How does an antibody hold a surface made largely of small hydrophobic side chains and stretches of loop? Such a site offers nonpolar patches to cover and backbone groups to hydrogen-bond with, while charged residues lie close by. The target here is a WGR domain-containing protein, or possibly one domain of it, from a Candidatus Competibacteraceae bacterium.

Target sequence: MNQEVQPWVRLRWEKSTRHYEACLHPDLWGEWMLTVGWGRRGTRLGQMRDRPCASYAEGAARLAAVGKRRAQRGYRTVPGC

Starting antibody Fv: VH: EVQLQQSGVELVRAGSSVKMSCKASGYSVNVLGINWVKQRPGQGLEWIGYNFELVGLTTYNEKFKGKTTLTVDKSSNTAYMQLRSLTSEDSAVYFCARSRPNVNLGTLAYWGQGTTLTVSS VL: DIQMTQIPSSLSASLGDRVSISCRASQDISNYLNWYQQKPDGTIKLLIYFASKLFSGVPSRFSGSGSGTDYSLTISNLEQEDIATYFCQQTKEYPLTFGGGTKLEIK

Here is the predicted structure of the unmutated complex.
Amino acid sequence: MNQEVQPWVRLRWEKSTRHYEACLHPDLWGEWMLTVGWGRRGTRLGQMRDRPCASYAEGAARLAAVGKRRAQRGYRTVPGC
Amino acid sequence: EVQLQQSGVELVRAGSSVKMSCKASGYSVNVLGINWVKQRPGQGLEWIGYNFELVGLTTYNEKFKGKTTLTVDKSSNTAYMQLRSLTSEDSAVYFCARSRPNVNLGTLAYWGQGTTLTVSS
Amino acid sequence: DIQMTQIPSSLSASLGDRVSISCRASQDISNYLNWYQQKPDGTIKLLIYFASKLFSGVPSRFSGSGSGTDYSLTISNLEQEDIATYFCQQTKEYPLTFGGGTKLEIK
Repeated sequence: MNQEVQPWVRLRWEKSTRHYEACLHPDLWGEWMLTVGWGRRGTRLGQMRDRPCASYAEGAARLAAVGKRRAQRGYRTVPGC
Repeated sequence: EVQLQQSGVELVRAGSSVKMSCKASGYSVNVLGINWVKQRPGQGLEWIGYNFELVGLTTYNEKFKGKTTLTVDKSSNTAYMQLRSLTSEDSAVYFCARSRPNVNLGTLAYWGQGTTLTVSS
Repeated sequence: DIQMTQIPSSLSASLGDRVSISCRASQDISNYLNWYQQKPDGTIKLLIYFASKLFSGVPSRFSGSGSGTDYSLTISNLEQEDIATYFCQQTKEYPLTFGGGTKLEIK
């Protein structure tokens, strides 16, 4: 079994005129962060929130939970940028 | 080096089910997920669905919902696609494919060699 | 769903020629457009992504262009190994969709 490659993961969901994004990435100090942003599609208007994660695995689990909640709220996933 | 190695030729009867495999090497089957694509003889490509097990994301083309189930076995580093209630319309070559970092999730950078399915009546 | 229309369906050309293949989307796909090559043995490789970016290891005689709904793949200085079927694909939204393909033969 390979030691896991830990790539950045960017997921995006859309509903009507709104979007929601989540990115699991390292910060400047190498700590895993989950950055969540939302707003209107096609504008720079919106909100962002950062949450440090204890590990990549915790970050991935929280990202999965975000996706589940977006689906419950009627968002659809898109391939992203 | 990333490789996706698919199971071999399948000849099955109509009405039955088949489960074909896509074994990853070089990277975990979790990383960036696995897409599945259908190609009927002499025809184009149809995207079936995408399973990104690490983040619990599964997305199916509506045409294949109910027909297909996409799963992953992390211990064997293998993705699976099950097709059920087979008909002659399911006779095709089936590819698995995956993205890479720094391109979007729909960009299929690495492809398996394909599994040929023939459904007989 | 975004429909992809690819023209021509087949193409015959000579070694050394320059050819172009057209791909049109039913709506704006904002350069989320890829090109793939399928060799006669069935193997598939990515050539171009994001409309114009050359994938690693692909010869520079392959180039992509376009924007909005209209895109093209150009192959300069055709070689024997370029005998293949070429597919475009949009990645703007799910379901991912492909063009019908262009079969290239060398005469």

Every structure and binding effect described here comes from computation, and none is measured. Residues are numbered sequentially along each chain, without an antibody numbering scheme.

In the starting model, CDR-H1 lies against the target's Val5 and Pro7. CDR-H2 covers Val9 and Leu11 on a strand, along with a helix running through Tyr56, Ala60 and Leu63. CDR-H3 and the light chain meet the target's C-terminal tail, which ends at Cys81. Each mutant is compared with the parent sequence, meaning the best design so far.

Changing heavy-chain Val55 to Ile, in CDR-H2, is predicted to be deleterious. Valine sits against the target's Leu11 and Leu63, and isoleucine keeps both while also reaching Ala64. The added contact does not account for the loss, though the extra carbon may crowd the space between strand and helix. Valine stays.

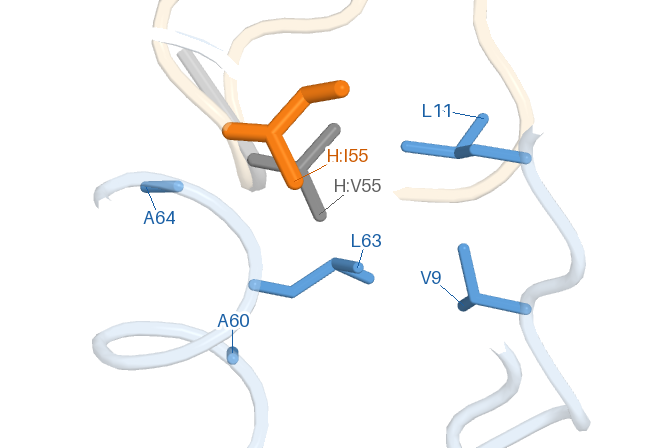
Heavy-chain Val55 to Ile near the target's Leu11, Leu63 and Ala64, with the old side chain in gray, the new one in orange and target residues in blue. Throughout, dashed lines are the polar contacts of just the one model drawn; the text follows the consensus of the predictions, so the two can differ.

Next door, heavy-chain Leu54 to Lys lowers computed binding. Leucine rests on Tyr56 and Ala60 of the target helix. Lysine still lies across them and adds a salt bridge to the target's Glu4, but that ion pair may be a poor trade for leucine's compact, nonpolar fit.

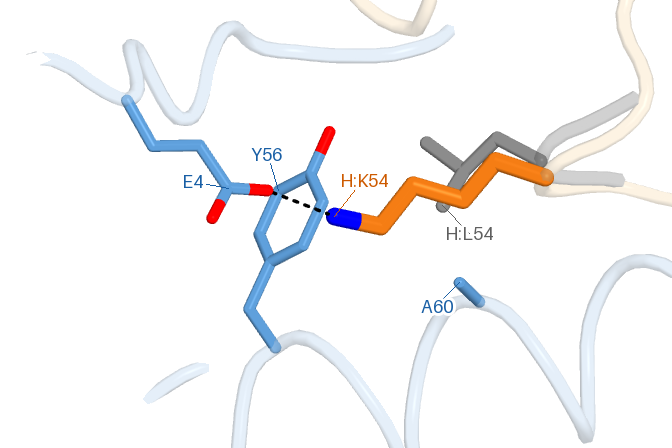
Heavy-chain Leu54 to Lys, with the target's Glu4, Tyr56 and Ala60.

In CDR-H3, heavy-chain Leu105 to Asp gives a predicted loss. Leucine leans on the target's Pro79, and the two share a backbone hydrogen bond. Aspartate gives up both and touches Gly80 instead. The loop's other contacts shift too: heavy-chain Asn104 lets go of Pro79 and Cys81, while heavy-chain Asn102 picks up the target's Trp8. A short, charged side chain is probably poor cover for a proline ring.

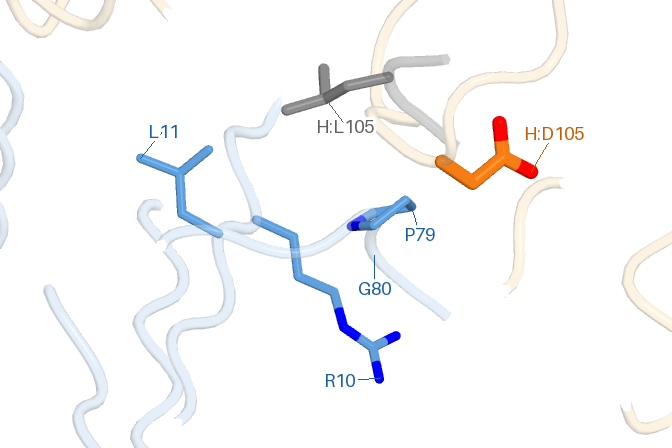
Heavy-chain Leu105 to Asp beside the target's Arg10, Leu11, Pro79 and Gly80.

With light-chain Tyr94 to Ser, the modelled interaction gets much weaker. This CDR-L3 tyrosine spans Thr77, Val78 and Pro79 of the target's tail, a stretch far too broad for serine to cover. The mutant has no reliably predicted binding pose, so its contacts cannot be read, but the ring appears to be an anchor for the complex.

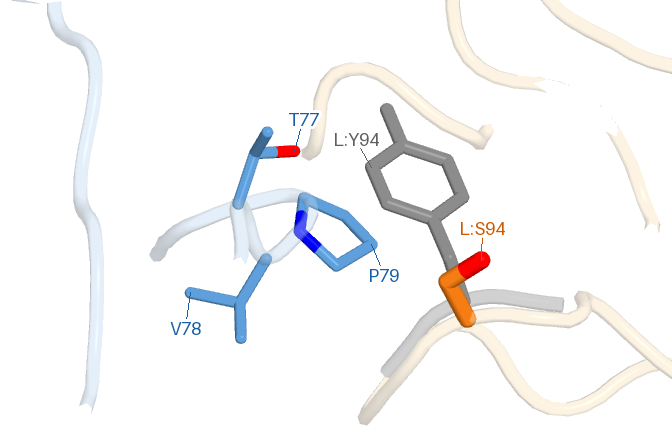
Light-chain Tyr94 to Ser, overlaid on the parent's pose, with the target's Thr77, Val78 and Pro79.

Heavy-chain Leu54 to Phe is predicted to weaken binding. The ring meets the same target residues as leucine, Tyr56 and Ala60, so the contacts offer no clear cause. Together with the lysine result, this suggests that leucine's size and shape matter as well as its hydrophobicity.

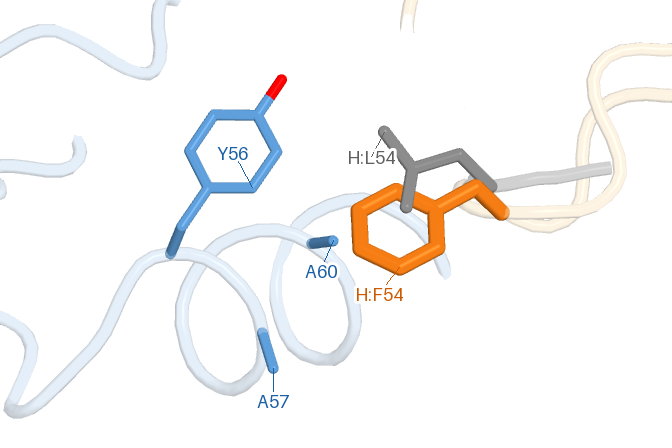
Heavy-chain Leu54 to Phe against the target's Tyr56, Ala57 and Ala60.

Computed binding goes up with heavy-chain Val103 to Glu, in CDR-H3. Valine only grazes the target's Cys81, and glutamate only grazes Pro79. The visible change is at the neighboring heavy-chain Asn102, which now contacts the target's Trp8 and hydrogen-bonds to Arg10. The benefit may therefore be indirect, with a water-friendly side chain letting the loop settle differently. This mutant becomes the parent sequence.

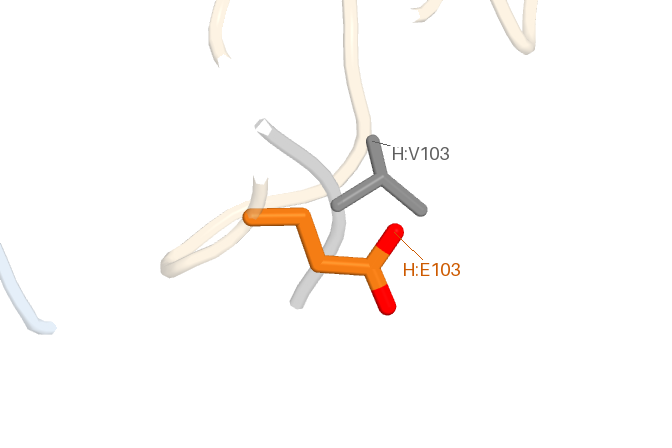
Heavy-chain Val103 to Glu, with no target residue near enough to be drawn.

Further along that loop, heavy-chain Gly106 to Ser produces a predicted loss. Either residue just brushes the target's Pro79, but contacts change elsewhere. Heavy-chain Asn102 trades its bond to Arg10 for one to the Trp8 backbone, and heavy-chain Asn104 gains one to the Cys81 backbone. Heavy-chain Tyr27 and Pro101 both leave the target's Pro7. Glycine may allow a loop conformation that serine disfavors.

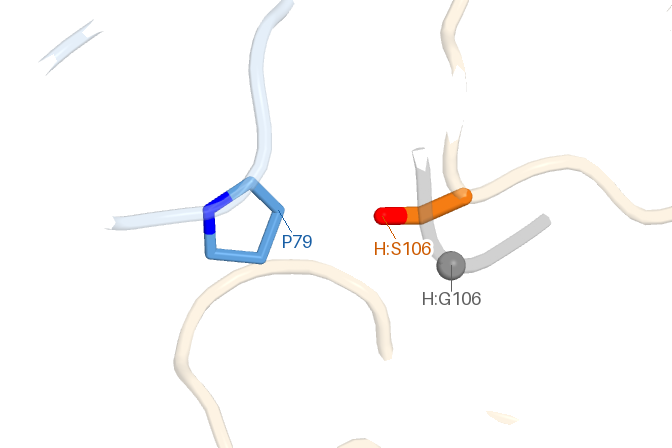
Heavy-chain Gly106 to Ser near the target's Pro79.

Heavy-chain Asn104 to Thr is predicted to be strongly deleterious. Asparagine lies on the target's Pro79 and hydrogen-bonds to the backbone of Gly80, whereas threonine only skims the tail. Heavy-chain Leu105 also loses its packing against Pro79, and heavy-chain Asn102 again swaps Arg10 for the Trp8 backbone. Threonine is polar too, but it is shorter and branches close to the main chain, so it probably cannot place a bonding group where the amide sits.

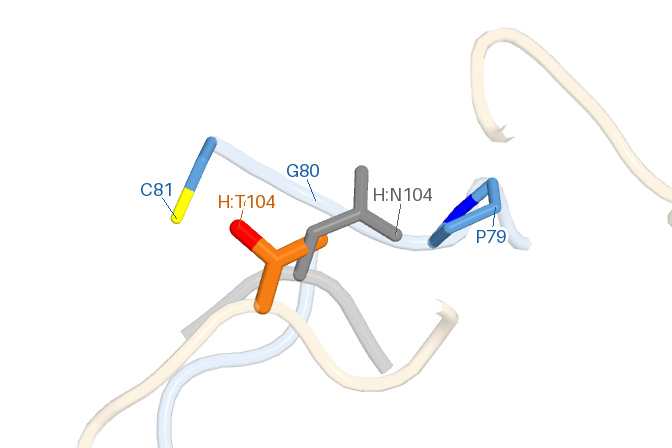
Heavy-chain Asn104 to Thr alongside the target's Pro79, Gly80 and Cys81.

The modelled interaction gets weaker with heavy-chain Val55 to Ser. In the current parent sequence, valine contacts the target's Leu11, Leu63 and Ala64. Serine hardly reaches this patch, and although heavy-chain Leu54 picks up the target's Val9 and Leu63, that does not compensate. With both a larger and a smaller, polar residue faring worse, the spot seems to suit a hydrophobic group of valine's size.

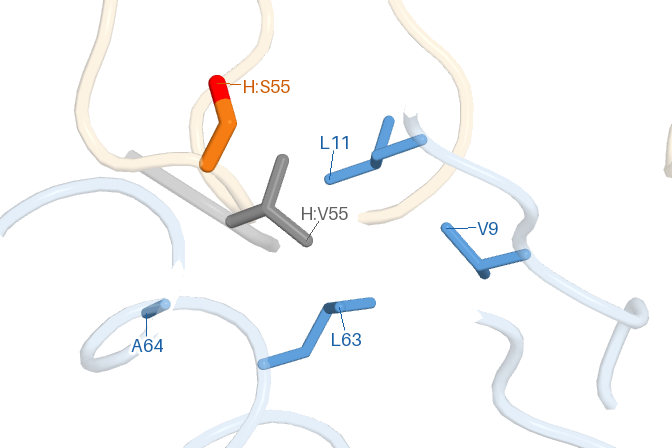
Heavy-chain Val55 to Ser, with the target's Val9, Leu11, Leu63 and Ala64.

In CDR-L1, light-chain Tyr32 to Trp is predicted to be neutral. Both rings rest on the target's terminal Cys81, and the larger one finds no further partner. The parent sequence keeps tyrosine.

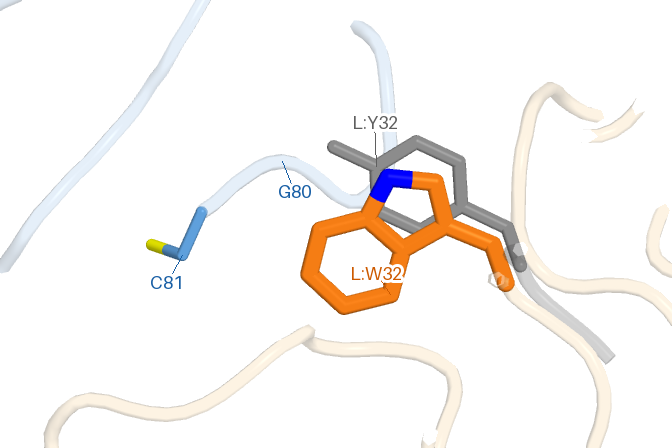
Light-chain Tyr32 to Trp next to the target's Gly80 and Cys81.

Light-chain Tyr32 to His leaves computed binding about where it was. Histidine keeps the Cys81 contact and adds a hydrogen bond to that residue's backbone. Meanwhile, heavy-chain Leu32 gains contact with the target's Pro7, and heavy-chain Asn104 loses its bond to Gly80, so the changes may cancel. The position seems tolerant of different rings, and tyrosine is retained.

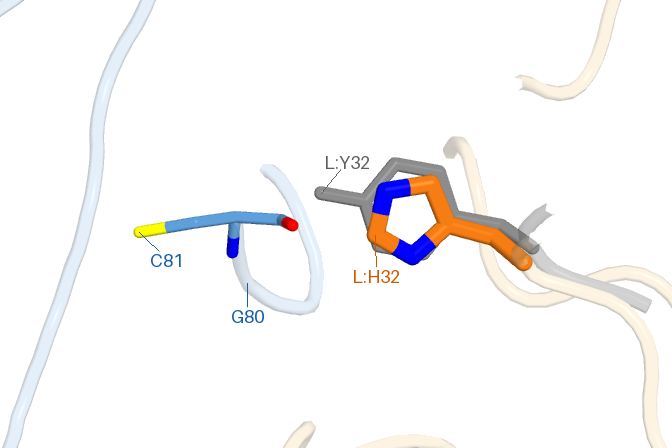
Light-chain Tyr32 to His next to the target's Gly80 and Cys81.

Heavy-chain Leu105 to His brings a predicted gain. Histidine preserves leucine's packing and backbone hydrogen bond with the target's Pro79, and adds a hydrogen bond to the backbone of Arg10, although heavy-chain Tyr27 slips off the target's Val5. Unlike aspartate, the imidazole ring can apparently cover the proline while offering a polar atom to the nearby strand. The substitution joins Glu103 in the parent sequence.

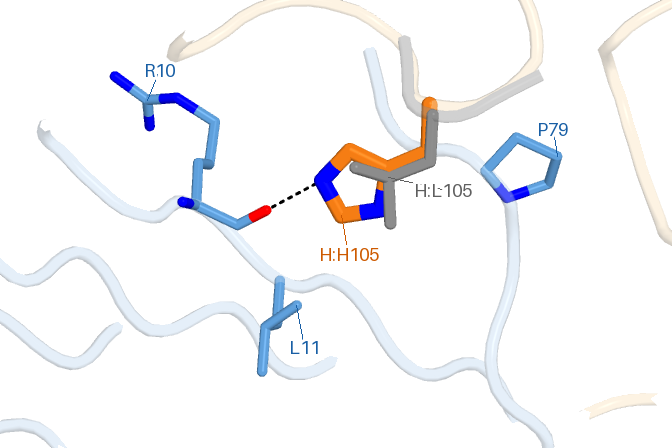
Heavy-chain Leu105 to His among the target's Arg10, Leu11 and Pro79.

A CDR-H1 mutant combining heavy-chain Ser28 to Ile, Val31 to Thr and Leu32 to Tyr is predicted to be beneficial. Serine barely reaches the target's Glu4, whereas isoleucine packs against Val5. Threonine and tyrosine sit on the target's Pro7, as their predecessors do. Elsewhere in the heavy chain, Val55 gains the target's Ala64 and His105 gains Leu11, while Pro101 loses Pro7. Better coverage of the target's nonpolar N-terminal stretch is a plausible cause, but no single substitution can be credited. All three are carried forward.

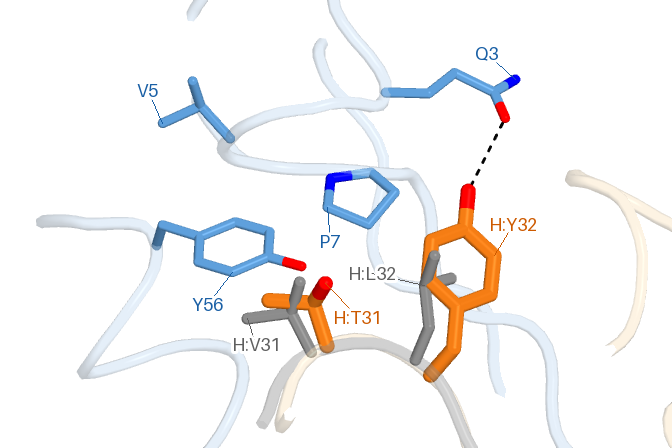
Heavy-chain Val31 to Thr and Leu32 to Tyr, with the target's Gln3, Val5, Pro7 and Tyr56.

Computed binding falls sharply with heavy-chain Leu57 to Pro, in CDR-H2. Leucine lies against the target's Thr77, while proline makes no lasting contact with the target. Heavy-chain Val55 also loses Ala64, though heavy-chain Pro101 regains Pro7. Proline restricts the backbone and lacks an amide hydrogen, so it may distort the loop as well as removing a contact.

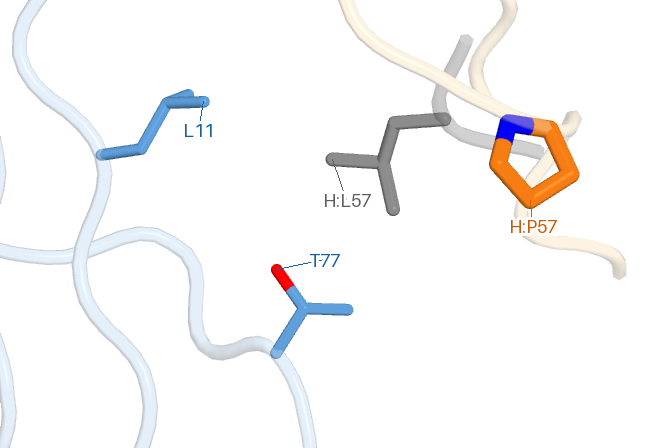
Heavy-chain Leu57 to Pro near the target's Leu11 and Thr77.

Heavy-chain Thr31 to Leu makes little predicted difference. Both side chains touch the target's Pro7. Heavy-chain Asn102 gains a hydrogen bond to Arg10 and light-chain Tyr32 gains one to the Cys81 backbone, but heavy-chain Ile28 loses Val5. Position 31 appears to accept either residue, and threonine stays.

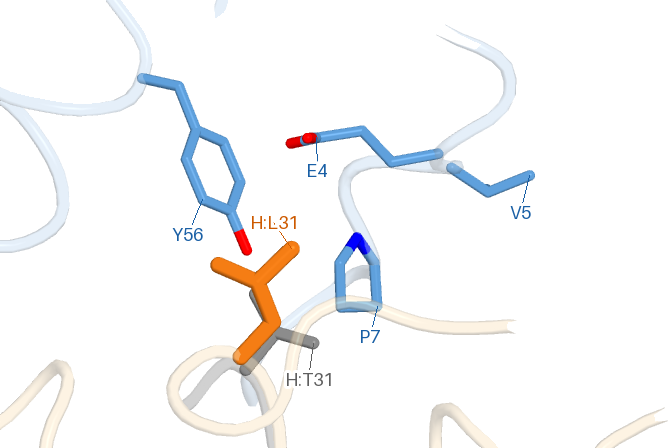
Heavy-chain Thr31 to Leu, with the target's Glu4, Val5, Pro7 and Tyr56.

The best design overall carries five heavy-chain substitutions: Ser28 to Ile, Val31 to Thr, Leu32 to Tyr, Val103 to Glu and Leu105 to His. Its predicted binding is much stronger than that of the starting design, and its interface is modelled with confidence.

Final sequence: VH: EVQLQQSGVELVRAGSSVKMSCKASGYIVNTYGINWVKQRPGQGLEWIGYNFELVGLTTYNEKFKGKTTLTVDKSSNTAYMQLRSLTSEDSAVYFCARSRPNENHGTLAYWGQGTTLTVSS VL: DIQMTQIPSSLSASLGDRVSISCRASQDISNYLNWYQQKPDGTIKLLIYFASKLFSGVPSRFSGSGSGTDYSLTISNLEQEDIATYFCQQTKEYPLTFGGGTKLEIK

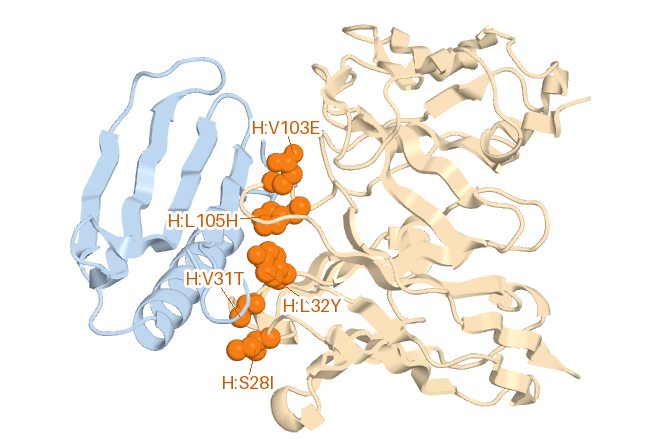
The final complex, with the target in pale blue, the antibody in pale orange and the substituted side chains as orange spheres.

The predictions favor, above all, a close hold on the target's tail. That means a broad ring at light-chain 94 across Thr77 to Pro79, asparagine at heavy-chain 104 bonding to the Gly80 backbone, and leucine at heavy-chain 57 against Thr77. At heavy-chain 105 they prefer histidine, which links Pro79 to the Arg10 backbone, with glutamate at 103 and glycine at 106 around it.

On the strand and helix, they favor well-fitted aliphatic side chains: leucine at heavy-chain 54 and valine at 55. The target's Val5 and Pro7 are served by heavy-chain Ile28, Thr31 and Tyr32 as a set, with some freedom at position 31, and any of the three rings tried at light-chain 32 can cover Cys81.

The changes to avoid, by these predictions, are shrinking light-chain Tyr94, shortening heavy-chain Asn104, putting proline at heavy-chain 57, and adding bulk or charge at heavy-chain 54. Aspartate at heavy-chain 105 is also disfavored. An extra salt bridge or hydrogen bond is no guarantee of a predicted gain here, especially when existing contacts are disturbed.